# Substitutions in a nanobody designed against a PaaI family thioesterase

Target, a PaaI family thioesterase from Luteococcus: MGFNEHNGITVGDGPTVHMVADERVRNGSGSMHGGMFVALLDSAMGRAIRLRVGEGPVILTMQLSSTFLHKAHLGDELVATGEVVRLSRRTAFANGELVRASDGQVLAQAQGTFALRHLGGVGGGVDGSA

Starting nanobody, numbered sequentially along the chain: QVQLVESGGGLVQPGGSLRLSCAASGSDFPPDIVGWYRQAPGEQRESVASMSDDENARYADSVKGRFTISRDNAKNTVALQMNSLKPEDTAVYYCHALYLRIRRSRAYWGQGTQVTVSS

Modelled complex:
Amino acid sequence: MGFNEHNGITVGDGPTVHMVADERVRNGSGSMHGGMFVALLDSAMGRAIRLRVGEGPVILTMQLSSTFLHKAHLGDELVATGEVVRLSRRTAFANGELVRASDGQVLAQAQGTFALRHLGGVGGGVDGSA
Amino acid sequence: QVQLVESGGGLVQPGGSLRLSCAASGSDFPPDIVGWYRQAPGEQRESVASMSDDENARYADSVKGRFTISRDNAKNTVALQMNSLKPEDTAVYYCHALYLRIRRSRAYWGQGTQVTVSS
């Protein structure tokens, strides 16, 4: 069972990932663990990049900076959205934003830098599709 | 501007079925996420089902296998088929839509439709 499946994170057809805040991710203060916000944001940014570059390259997080704005409460449905800011052959820059689905409240924002590793013989798979 | 209007609620016996419908107006494009929430008297509102696309429906554990969410983007409608209804399903059911745009996400709610499951 992978990280997303273990934590109840699902990926949409767009650059979005979804999760319900539950007991598995609660911190000691009773709110959602901040690390899970980062995981959702990282996944959404990676998904946005995947949609732009296709299935060829390996996408690796190099740097991610996040700002936590509001708490999530148990039972909240959370949605992270990714957006590619800049894309080159070996590097992608993306933004991410996490909202609570019920009211649209922004819970966290992120920006990240990602490496694109093109394996031998797969470079031809980057034909402009995302 | 965006308005959501529910219909299809009512009184039904345990084991029965209802189909809720929600019509969305006021936007030229479909929401990114649609869903249904419910609230029983004295309780917090809870998510029942949501859908980001036809293949990614999610359900609360209490309704899995009994409820089915569907959407028709051409008609801007969303539906909840509720089968094998139980008294604990009694609540006001709200249609919900989320439009996702970085920095400008918006959530909208219907006014609710009552579902009562009683012998």

Nothing was assayed; all structures and effects on binding are model predictions.

Round 1. For the p.Asn56Tyr/p.Arg58Leu variant, we'd expect binding to be far weaker than that of the parent sequence (the best design so far). In CDR2, Asn56 only grazes target residues Val11 to Asp13, whereas Arg58 hydrogen-bonds to target Thr10 and His18 and forms a salt bridge with target Glu77. The variant cannot be placed reliably. Leucine's inability to make these polar bonds is a likely cause, although neither substitution is tested alone.

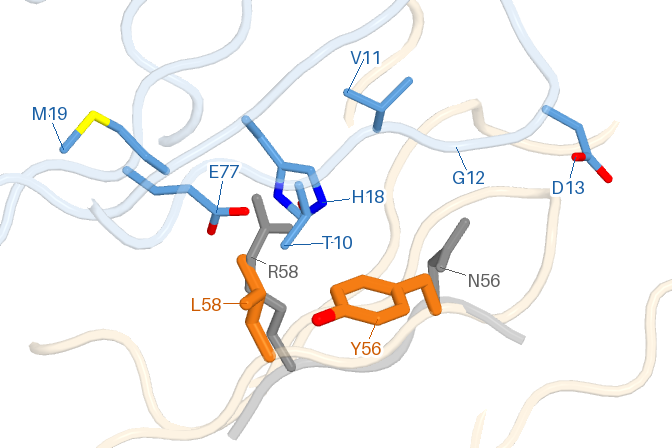
p.Asn56Tyr and p.Arg58Leu near target Thr10, Asp13, His18 and Glu77, with old side chains in gray, new ones in orange and target residues in blue. These views use one predicted model apiece and draw its polar contacts as dashes; a bond that most other predictions lack is treated as absent in the text.

Round 2. With p.Ser52Thr, the predicted complex stays about as stable as before. Either residue at this CDR2 position just brushes target His18, so the added methyl group has little to disturb. Binder Arg58 stops resting against that histidine, and binder Asp54 nears the like-charged target Asp13, without evident cost.

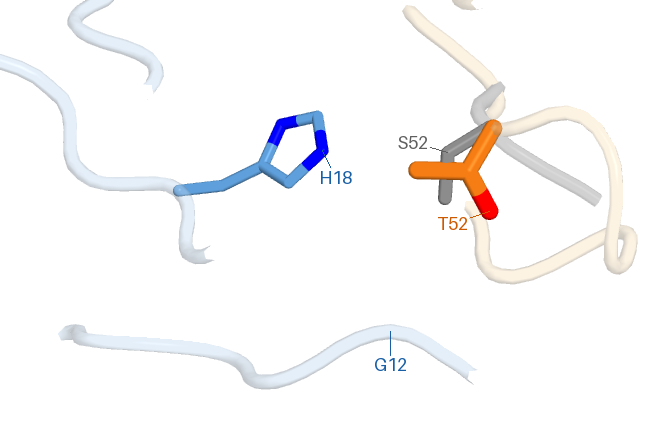
p.Ser52Thr beside target Gly12 and His18.

Round 3. For this binder, p.Leu100Arg is predicted to hinder binding severely. Leu100 in CDR3 lies against target Val79, and the arginine variant has no dependable binding position. A long, charged side chain is probably hard to accommodate against this nonpolar spot.

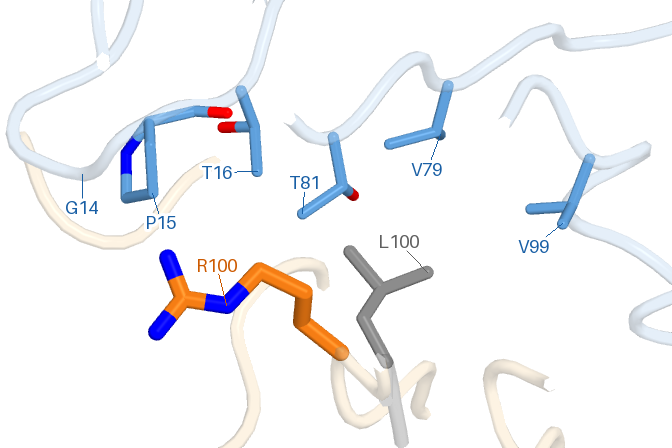
p.Leu100Arg near target Thr16, Val79, Thr81 and Val99.

Round 4. With the parent sequence as the baseline, p.Leu98Glu with p.Ile102Tyr sharply lowers predicted affinity. In CDR3, Leu98 covers target Ala101, and Ile102 lies against target Glu83 and Glu97. No trustworthy arrangement emerges for the variant. Placing a carboxylate against alanine could be costly, as could the larger ring at binder position 102.

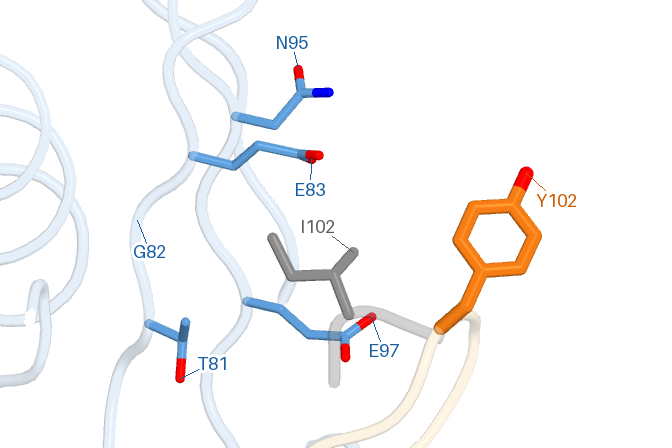
p.Ile102Tyr near target Glu83, Asn95 and Glu97, with the variant laid onto the earlier design's pose.

Round 5. For the p.Ala107Trp variant, we'd expect binding to be much weaker than the parent sequence's. Ala107 in CDR3 sits against Asp103 in a target loop. The model cannot settle on a placement with tryptophan, which suggests that there is room for a methyl group but not an indole.

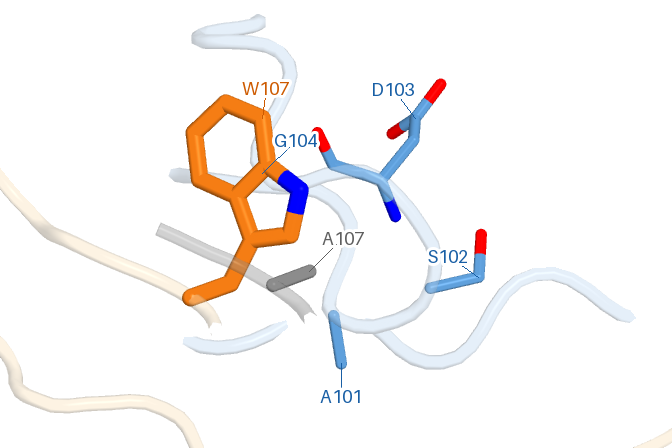
p.Ala107Trp beside the target loop from Ala101 to Gly104.

Round 6. Owing to p.Asp53Tyr and p.Leu98Phe, the predicted complex weakens greatly. Asp53 in CDR2 lies against the like-charged target Asp13, and binder Leu98 against target Ala101. The variant's placement is uncertain. Removing a repulsive charge should be favorable, so crowding by phenylalanine is the likelier explanation, though it is not isolated.

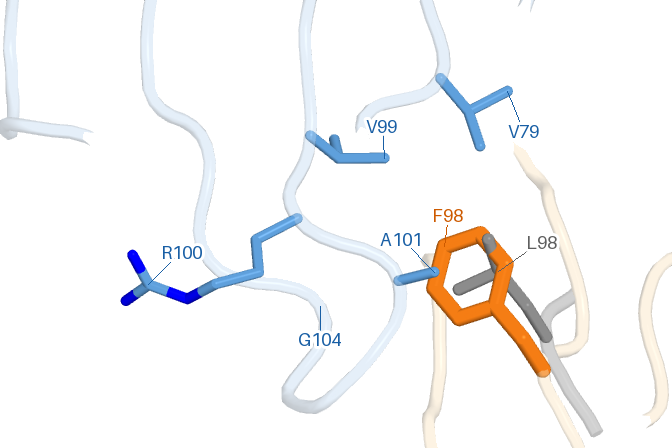
p.Leu98Phe near target Val79, Val99 and Ala101.

Round 7. For this binder, p.Pro31Phe with p.Asp53Ile is predicted to help binding. Position 31 in CDR1 makes no persistent target contact with either residue. Binder Ile53 makes none either, but it removes the carboxylate that faced target Asp13. Reduced repulsion may contribute, although binder Asp54 now approaches that aspartate and neither substitution can be credited alone. Both enter the parent sequence.

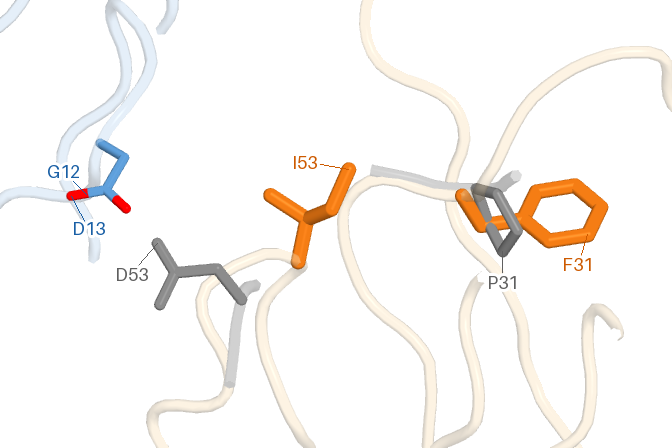
p.Pro31Phe and p.Asp53Ile, shown with target Gly12 and Asp13.

Round 8. Relative to the parent sequence, p.Asp32Asn raises predicted affinity and is carried forward. Neither residue at this CDR1 position holds a lasting contact with the target, so direct contacts do not explain the gain. Shedding a negative charge may suit a target surface rich in acidic residues.

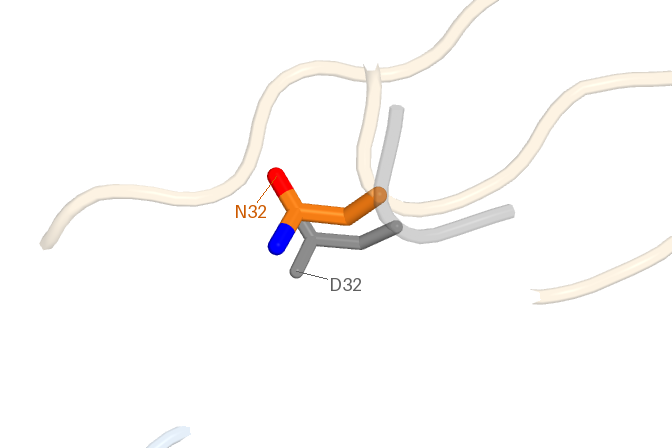
p.Asp32Asn, with no target residue close enough to be drawn.

Round 9. For the p.Ile53Tyr variant, we'd expect binding to be on par with the parent sequence's. Binder Ile53 by now rests against target Asp13, with a backbone hydrogen bond to it. Tyrosine keeps both interactions, and binder Ile33 gains contact with target Val79. This tolerance points further toward p.Leu98Phe as the problem in round 6, albeit in a different background. Isoleucine stays.

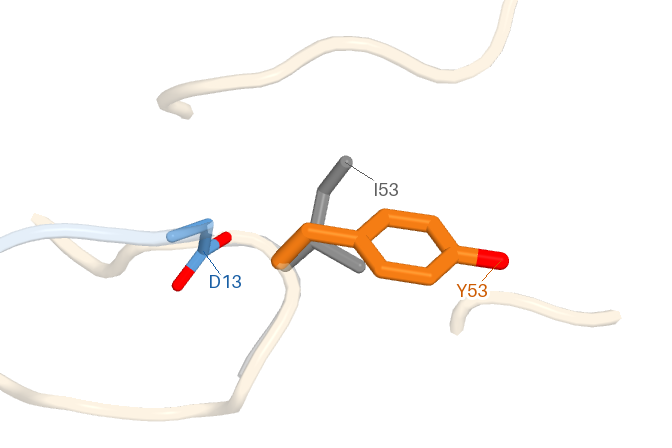
p.Ile53Tyr beside target Asp13.

Round 10. Owing to p.Arg103Gly, the predicted complex strengthens, and the substitution joins the parent sequence. This CDR3 position hydrogen-bonds to target Glu97 through its backbone, which glycine preserves, while binder Ile102 loses contact with target Glu83. The arginine forms no salt bridge despite the nearby acids, and glycine's flexibility may let the loop settle better.

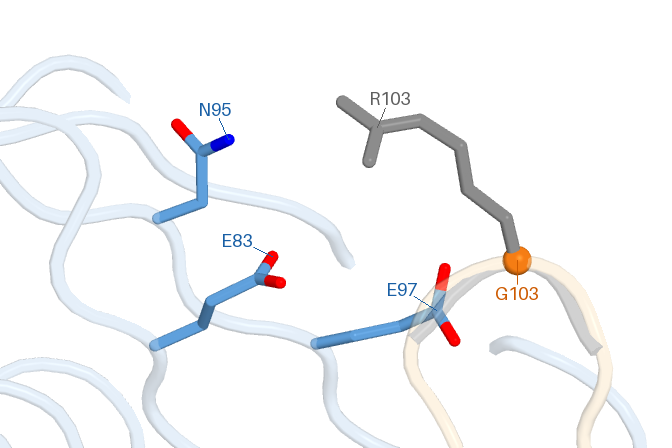
p.Arg103Gly near target Glu83, Asn95 and Glu97.

Round 11. For the current binder, p.Ser52Thr is predicted to hinder binding. Binder Ser52 now hydrogen-bonds to target Asp13, whereas threonine only skims target His18. The backbone bonds from binder Ile53 and Asp54 to that aspartate also disappear. The substitution that was neutral in round 2 apparently now has a bonding network to disrupt.

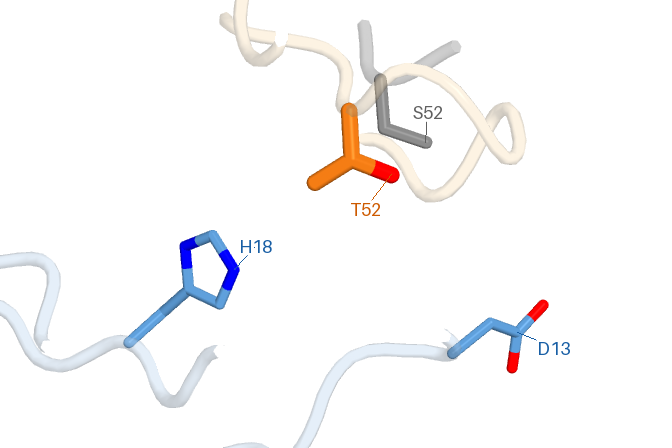
p.Ser52Thr near target Asp13 and His18.

Round 12. With the parent sequence as the baseline, p.Ile102Tyr with p.Gly103Ala greatly lowers predicted affinity. Binder Ile102 nestles against target Thr81, Asn95, Gly96 and Glu97. Tyrosine leaves target Thr81, reaches target Gln109 and gains a backbone bond to target Glu83, while alanine keeps the bond to target Glu97. Binder Ser105 also bonds to that glutamate, but CDR2 loses its backbone bonds to target Asp13. The added bulk may shift the whole binder, though either substitution could be responsible.

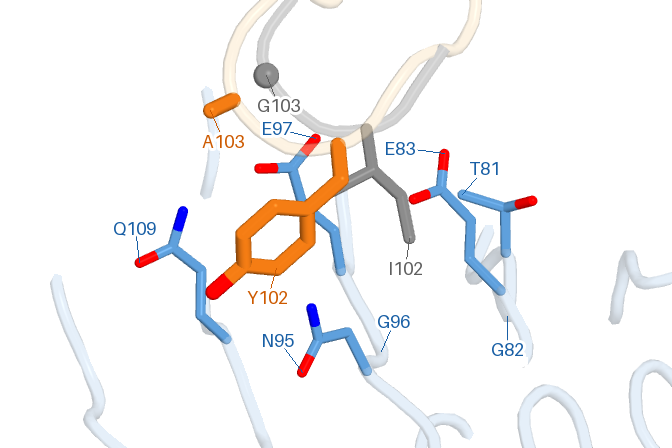
p.Ile102Tyr and p.Gly103Ala near target Thr81, Glu83, Asn95, Glu97 and Gln109.

Round 13. For the p.Asp54Trp variant, we'd expect binding to be far weaker than the parent sequence's. Binder Asp54 makes a backbone bond to target Asp13 despite their like charges. Tryptophan spreads over target Asp13, Gly14 and His18, but that bond and the one from binder Ile53 are lost. The ring probably displaces CDR2, outweighing any benefit of removing the charge.

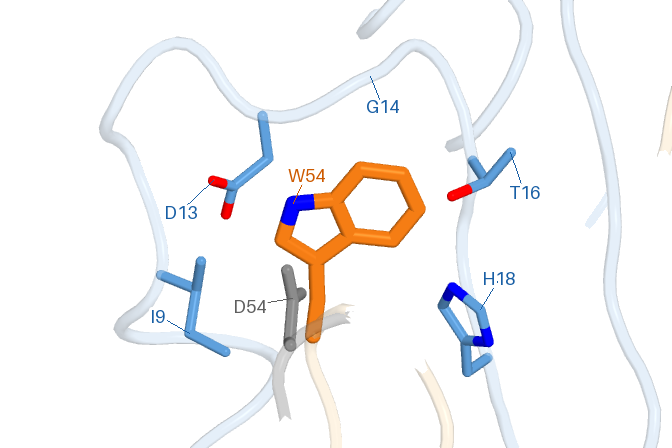
p.Asp54Trp near target Asp13, Gly14 and His18, with the old binder laid onto the new pose.

Round 14. With p.Leu100Ala, the predicted complex remains about as stable, and leucine is retained. Binder Leu100 now only grazes target Thr16, Val79, Thr81 and Val99, and alanine still skims the middle two. Binder residues 52 to 54 lose their bonds to target Asp13, but binder Ile33 gains contact with target Glu77 and Val79, and binder Ser50 bonds to target Glu77. These gains may compensate, so the CDR2 network appears replaceable.

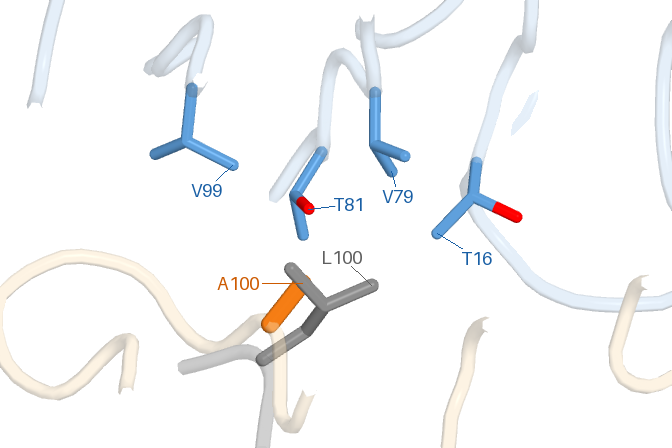
p.Leu100Ala near target Thr16, Val79, Thr81 and Val99.

Round 15. For this binder, p.Leu100Met with p.Ser105Tyr is predicted to hinder binding severely. In CDR3, methionine makes firmer contact with target Val79 than leucine does. Ser105 only skirts target Glu97, Val99 and Gly104, whereas tyrosine presses against these and target Val106 and hydrogen-bonds to the glutamate. Binder Ile102 loses contact with target Gly96. The contacts do not readily explain so large a decline, and neither substitution is isolated.

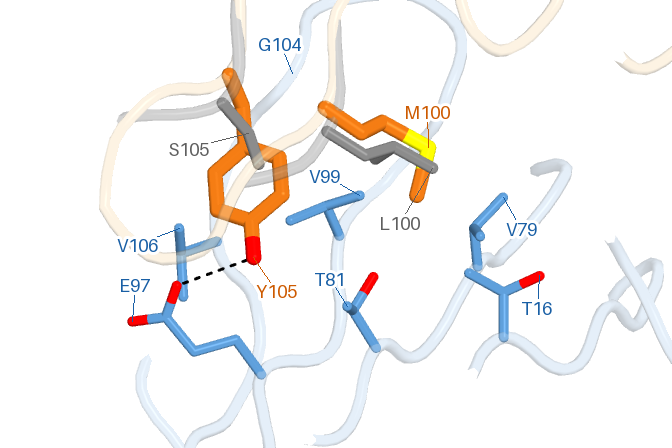
p.Leu100Met and p.Ser105Tyr near target Val79, Glu97, Val99, Gly104 and Val106.

The best design is that of round 10, carrying p.Pro31Phe, p.Asp32Asn, p.Asp53Ile and p.Arg103Gly. It is predicted to bind far better than the starting nanobody, and its interface is modelled with moderate confidence.

Final sequence: QVQLVESGGGLVQPGGSLRLSCAASGSDFPFNIVGWYRQAPGEQRESVASMSIDENARYADSVKGRFTISRDNAKNTVALQMNSLKPEDTAVYYCHALYLRIGRSRAYWGQGTQVTVSS

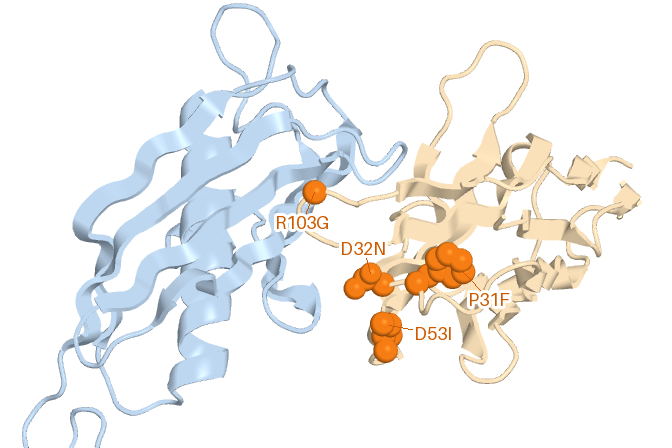
The final complex, with the target in pale blue, the binder in pale orange and side chains that differ from the start as orange spheres.

The predictions favor a binder that spans the target's strands and adjoining loop with a close, uncrowded fit. At one end, binder Ser52 and the backbone of residues 53 and 54 bond to target Asp13, binder Arg58 bonds to target Thr10, and both Arg58 and binder Ile33 rest on target His18. This region appears to suit serine at 52, an uncharged residue at 53 and a long hydrogen-bond donor at 58. Across target Thr81 and Asn95 to Glu97, the favored pairing is aliphatic Ile102 with Gly103, which binds through its backbone. The target loop from Ala101 to Asp103 is held by binder Tyr37, His96, Leu98, Ala107 and Trp109, with His96 and Trp109 bonding to its backbone; leucine at 98 and a small residue at 107 seem to fit best.

The predictions also favor neutral asparagine over aspartate at binder position 32, and accept leucine or alanine at 100. They disfavor arginine at 100, tryptophan at 54 or 107, and threonine at 52 once serine bonds to target Asp13. Evidence from paired substitutions alone also argues against losing Arg58, placing charge or a ring at 98, or introducing tyrosine at 102 or 105.